# Reshaping a minibinder for a DNA glycosylase

The target is a putative 3-methyladenine DNA glycosylase from Acidobacteriota, or possibly one domain of it.

Target sequence: MPRSSLAQLAPLPRAFFNRDPRIVGRELLGKVLLRREGRAILAGRIVECEAYLGADDAAAHSAAGKTARNAVLFGPPGYAYVYFIYGNHFCLNVSCLPDGQAGGILFRALEPIAGVERMAANRQLEPSQLRLIASGPGRLAEALAVTRDRDNGKDMVSPKSDLRIVDDGFGAVEVRETPRIGITKSADLPLRYIVAGSPFVSGKRYL

The starting binder has 73 residues: QEDFDDIQLSDEQKAGLKEYAEKHKDDPLVQLARKKAKSEDQFLKMLAKVLRDKDDGEYTEEENLERLEKYDR

The site includes a strand-and-loop stretch of the target from F84 to H89, a helical patch around G138, R139 and E142, and a loop carrying S202 and K204. The binder meets it mainly with helices 1 and 3. Every structure and binding outcome here comes from prediction, with nothing measured. Each trial makes one or two replacements in the best binder so far, called the parent.

## R to I at position 52 and E to A at position 63

Does this pair improve binding? No, the prediction is a regression.

The parent's R52, in helix 3, forms a salt bridge with target E142, and its E63, in helix 4, forms one with target K204. Neither new side chain can pair charges. The variant has no reliable modelled placement, and the two effects cannot be separated. Both replacements are dropped.

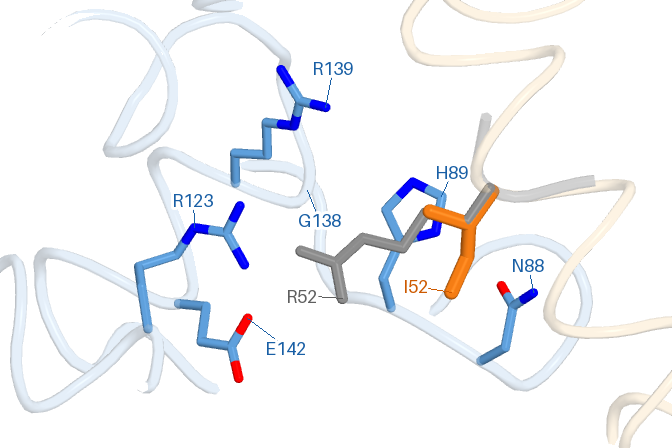
R to I at position 52 near target H89, G138 and E142, with the old side chain gray, the new one orange and target residues blue. Throughout, dashed lines are the polar contacts of just the one model drawn; the text counts only contacts that most of the models share.

## Q to R at position 8

Would binding suffer with arginine here? No, it is predicted to hold steady.

Neither residue keeps a consistent contact with the target from this binder loop, so the added charge probably has little to act on. The parent keeps Q8.

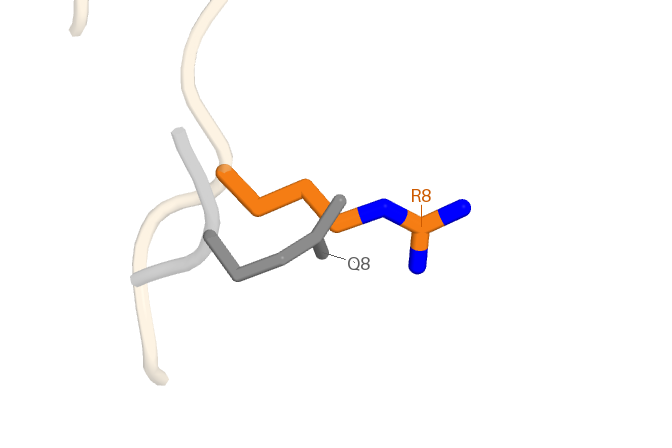
Q to R at position 8, with no target residue near enough to draw.

## R to M at position 52

Does methionine weaken or strengthen binding? It strengthens predicted binding.

Binder R52 rests against target H89 and G138, hydrogen bonds to the G138 backbone and pairs with E142, but it also sits near the positive target R123. M52 gives up the polar interactions and extends the packing to target R139. Elsewhere, binder Q13 engages target N88 more fully. A flexible, neutral chain plausibly fills this spot without the repulsion. M52 joins the parent.

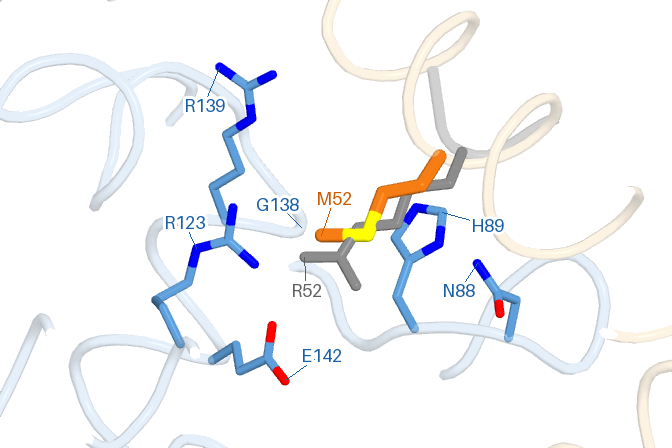
R to M at position 52, beside target H89, R123, G138 and R139.

## D to E at position 55

How does glutamate compare with the parent's aspartate? It is predicted to underperform by a wide margin.

Binder D55, in helix 3, lies against target Y86 and H89 and hydrogen bonds to H89, while its backbone bonds to target R108. The variant cannot be placed with confidence. Since the charge is unchanged, the extra methylene may push the carboxylate out of a closely fitted position. D55 stays.

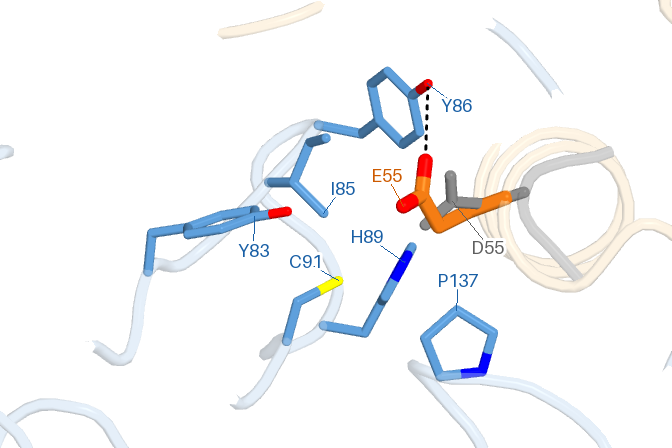
D to E at position 55, among target I85, Y86, H89 and P137.

## L to A at position 51

If the binder carried alanine here, would binding get stronger? No, it is expected to weaken.

Both residues touch target Y86 from helix 3, but alanine offers the ring much less surface. The interface also shifts: binder E12 leaves target F84 and binder Q13 loses some of its hold on target N88, while binder Y20 gains contact with target G87, and binder E58 with target G203 and K204. Those gains apparently do not compensate, and L51 is kept.

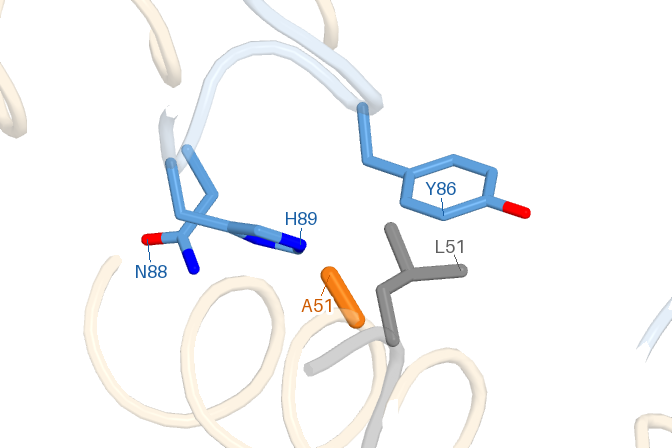
L to A at position 51, with target Y86, N88 and H89.

## L to I at position 51

Suppose isoleucine goes in instead: what happens to binding? Predicted binding falls sharply.

The parent's L51 leans on target Y86, whereas this variant finds no dependable arrangement on the target. Isoleucine is the same size as leucine but branches closer to the backbone. Together with the alanine result, this suggests that both bulk and shape matter here. L51 remains.

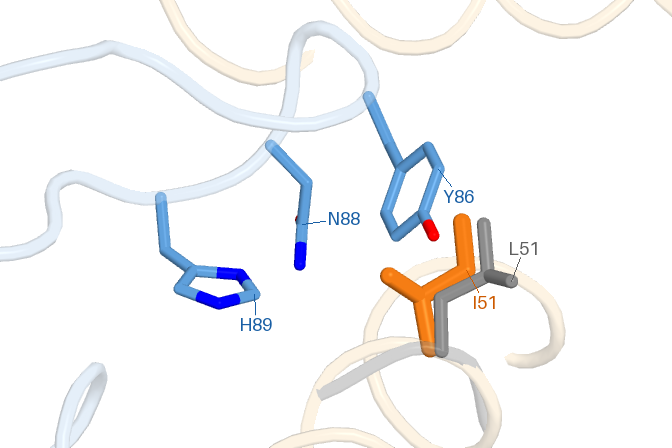
L to I at position 51, next to target Y86, N88 and H89.

## E to Q at position 58

Is the glutamine variant an improvement? No, computed binding is neither better nor worse.

From a binder loop, E58 forms salt bridges with target R131 and R139. Neutral Q58 only brushes target R139, G203 and K204, and binder D56 loses its packing against R139. The bridges may be worth little overall, as often happens when water competes for charged groups. The parent is unchanged.

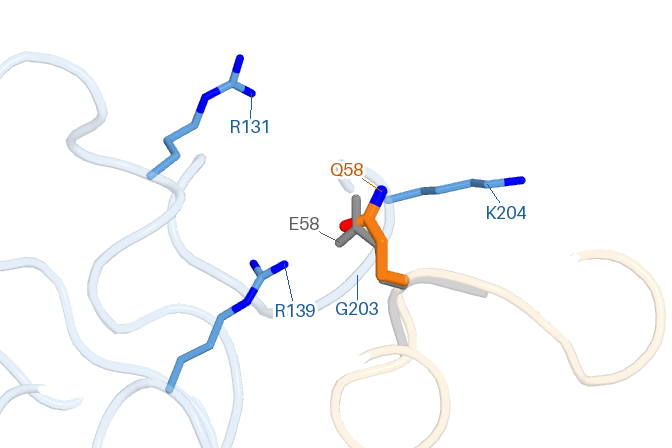
E to Q at position 58, near target R131, R139, G203 and K204.

## Q to D at position 13

Would aspartate here hurt binding? Yes, and badly, according to the prediction.

Binder Q13, in helix 1, sits against target N88 and hydrogen bonds to both its backbone and its side chain. Aspartate is shorter, negative and lacks the amide donor, so it probably cannot reproduce these bonds, though the modelled complex is too uncertain to show that. The replacement is discarded.

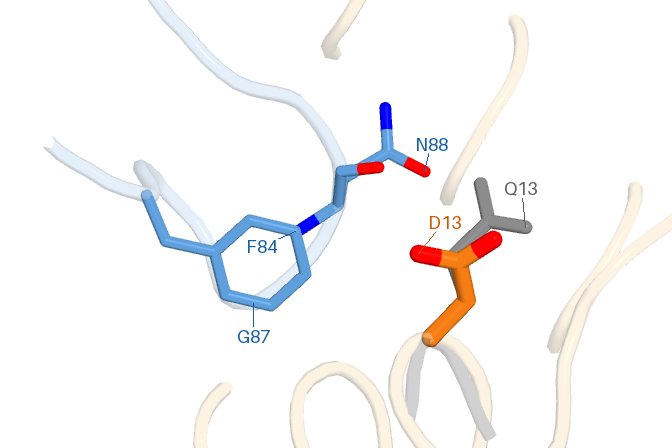
Q to D at position 13, with the variant laid onto the parent's pose beside target F84, G87 and N88.

## G to Q at position 57

Does adding this side chain weaken or strengthen binding? It greatly weakens predicted binding.

Binder G57 lies in the loop after helix 3, just grazing target R108, I181, G203 and K204. With glutamine, no trustworthy binding geometry emerges. There may be too little room for a side chain, or the loop may need backbone angles that glycine adopts most easily. G57 is retained.

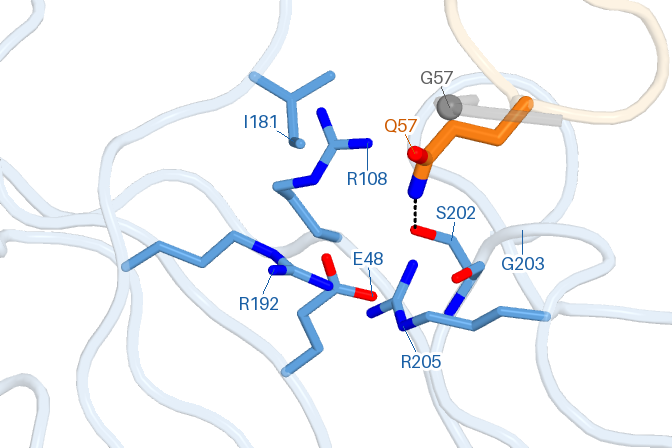
G to Q at position 57, surrounded by target R108, I181, S202 and G203.

## K to R at position 54

How does the arginine variant fare against the parent? It is predicted to do far worse.

Binder K54, in helix 3, makes only glancing contact with target Y86 and I181, yet the variant's position on the target becomes uncertain. The charge is conserved, and the contacts do not explain so large a loss. The parent keeps its lysine.

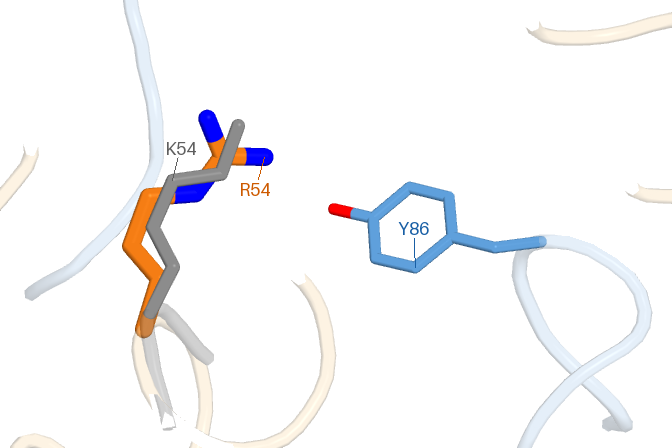
K to R at position 54, alongside target Y86.

## L to Y at position 17

Would tyrosine here make binding stronger? No, it is expected to become much weaker.

Binder L17, in helix 1, nestles against target G87 and N88. Packing against a glycine means approaching the target's backbone closely, which may leave no space for a rigid ring and its hydroxyl. The variant gives no reliable complex in which to check this. L17 stays.

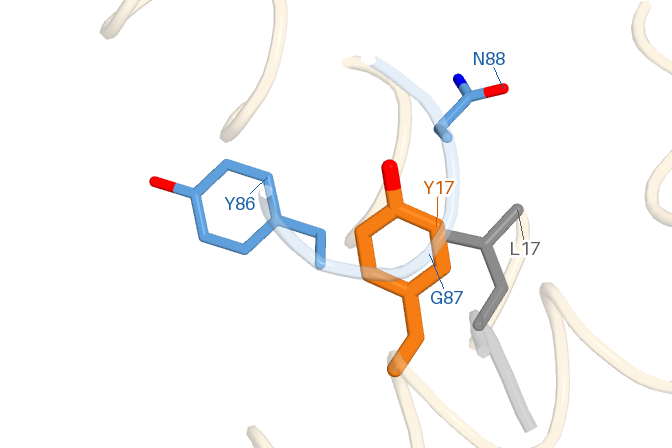
L to Y at position 17, facing target Y86, G87 and N88.

## E to R at position 12

What happens to binding if this charge is reversed? Predicted binding increases.

Binder E12, in helix 1, contacts target F84. R12 keeps that contact and also reaches target F90. Arginine's long chain and flat, positive tip suit aromatic surfaces, so the broader packing is a plausible source of the gain. R12 is carried forward with M52.

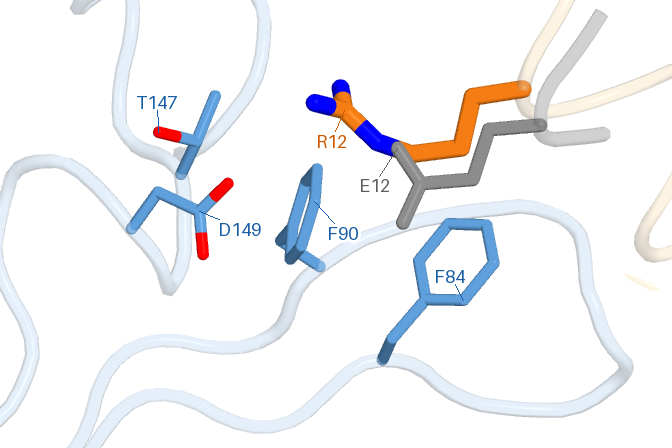
E to R at position 12, with target F84, F90, T147 and D149.

## Q to R at position 13

Does arginine here represent an improvement? Yes, it does in the prediction.

Binder R13 preserves glutamine's packing and hydrogen bonds with target N88 and adds a salt bridge to target E142. That seems to outweigh the packing lost between binder L17 and target G87, and between binder M52 and target R139. Unlike aspartate, both glutamine and arginine offer reach and hydrogen bond donors. R13 enters the parent.

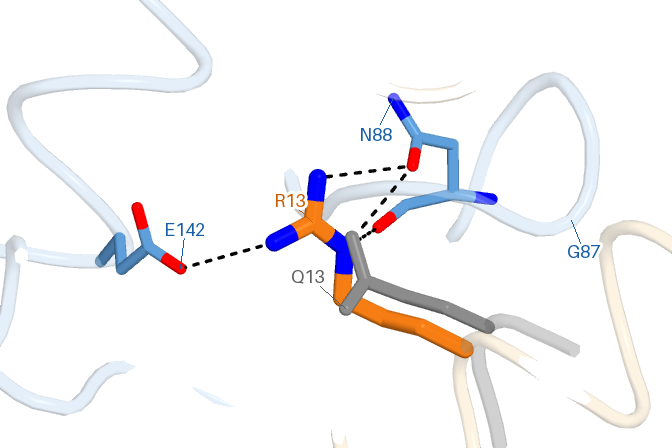
Q to R at position 13, near target G87, N88 and E142.

## D to K at position 6 and D to R at position 56

Would binding suffer with both charges reversed? Yes, it is predicted to suffer severely.

Binder D56, at the end of helix 3, forms a salt bridge with target R139. R56 keeps the bonds made by its own backbone and gains one to the backbone of target S135, but puts a positive charge beside R139 and loses contact with target G136 and G138. Binder E58 also loses its bridge to target R131.

In a binder loop, K6 skims target Q124, where D6 has no lasting contact. Repulsion at position 56 is the likelier cause, although the pair does not isolate it. Neither replacement is kept.

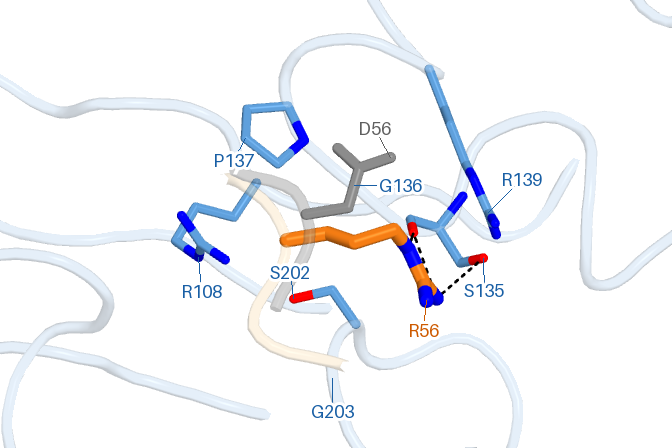
D to R at position 56, among target R108, S135, R139 and S202.

## A to K at position 48 and E to D at position 63

Do these replacements weaken or strengthen binding? They weaken modelled binding considerably.

In helix 3, binder K48 retains alanine's backbone hydrogen bond to target N88, adds packing there and pairs with target E142, but also approaches the positive target R123. Binder D63 preserves the bridge to target K204. Binder L17 regains target G87, while binder R12 loses target F84.

Repulsion or the lost aromatic contact could contribute, but neither replacement can be blamed alone. A new salt bridge does not guarantee a better design, and the parent stands.

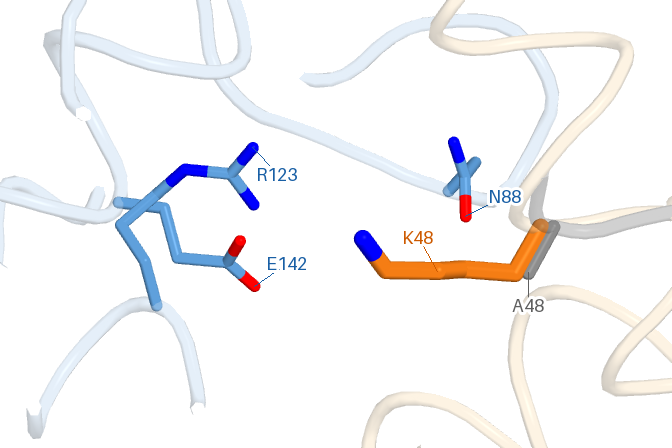
A to K at position 48, beside target N88, R123 and E142.

## K to F at position 54 and E to S at position 58

How does this pair compare with the parent? It is predicted to outperform it.

Where binder K54 hardly reaches target Y86, F54 packs against the ring. Binder S58 gives up glutamate's bridge to target R131 and makes only faint contacts. Binder L17 and M52 recover their packing with target G87 and R139 respectively, while binder D56 loses its packing with R139.

Aromatic contact is an appealing explanation, and it would fit phenylalanine faring differently from arginine, but the serine may contribute too. Both are carried forward.

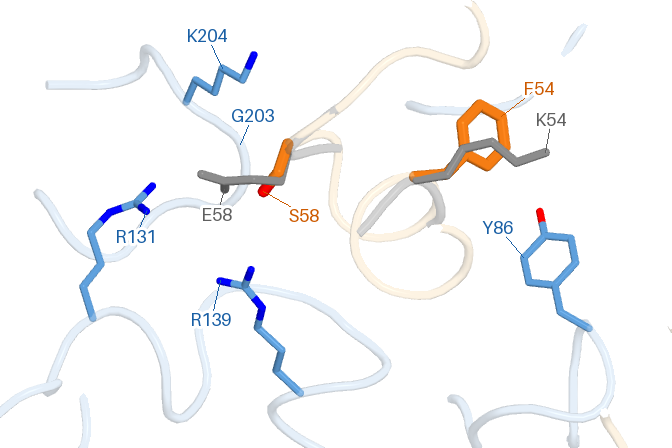
K to F at position 54 and E to S at position 58, with target Y86, R131, R139 and K204.

## L to M at position 17 and D to Q at position 56

If the binder carried both, would binding get stronger? No, it is expected to be far weaker.

Binder M17 still rests on target G87 and N88, but loses the backbone-to-backbone hydrogen bond with G87. Binder Q56 keeps its backbone bonds, adds a hydrogen bond to target S135 and packs against target S202, yet forfeits the salt bridge to target R139. Both replacements tried at position 56 remove that bridge, which suggests the charge matters, although neither is tested alone. The parent keeps L17 and D56.

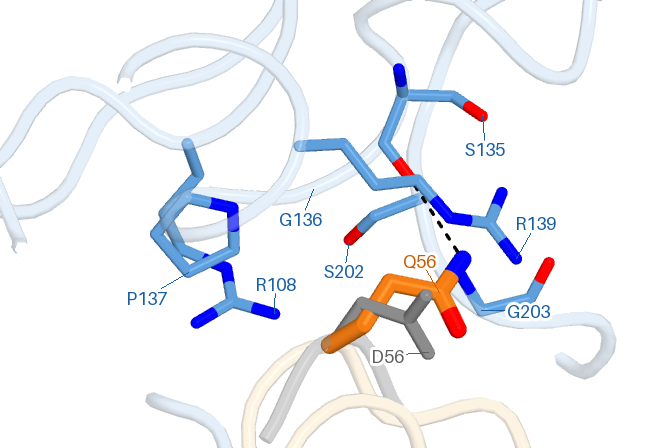
D to Q at position 56, near target S135, G136, R139 and S202.

## What this target wants from a binder

The best design carries R12, R13, M52, F54 and S58. It is predicted to bind far better than the start, and its interface is modelled with confidence.

Final sequence: QEDFDDIQLSDRRKAGLKEYAEKHKDDPLVQLARKKAKSEDQFLKMLAKVLMDFDDGSYTEEENLERLEKYDR

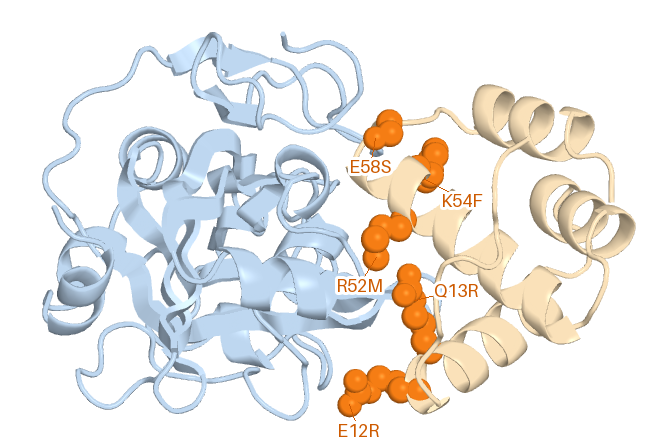
The whole final complex, with the target pale blue, the binder pale orange and side chains that differ from the start as orange spheres.

On binder helix 1, the predictions favor arginine at position 12 against target F84 and F90, and a long hydrogen bond donor at position 13, ideally arginine, linking target N88 and E142. Leucine at position 17 suits the target's turn at G87.

Around target Y86, they favor a hydrophobic cluster of binder Y20, L51 and F54, with the last supported only in combination with S58. Helix 3 also does best with neutral, flexible M52 against target H89 and G138, short D55 bonding to target H89, and probably a negative D56 facing target R139. Binder E63 retains its bridge to target K204, though its individual worth is untested, while binder positions 8 and 58 appear more tolerant.

The predictions argue against aspartate at binder position 13, tyrosine at 17, a smaller or beta-branched residue at 51, arginine at 54, a longer acid at 55 and glutamine in place of G57. They also suggest keeping positive charges from crowding target R123 and R139. Near target Y86 in particular, even a conservative replacement can carry a large predicted cost.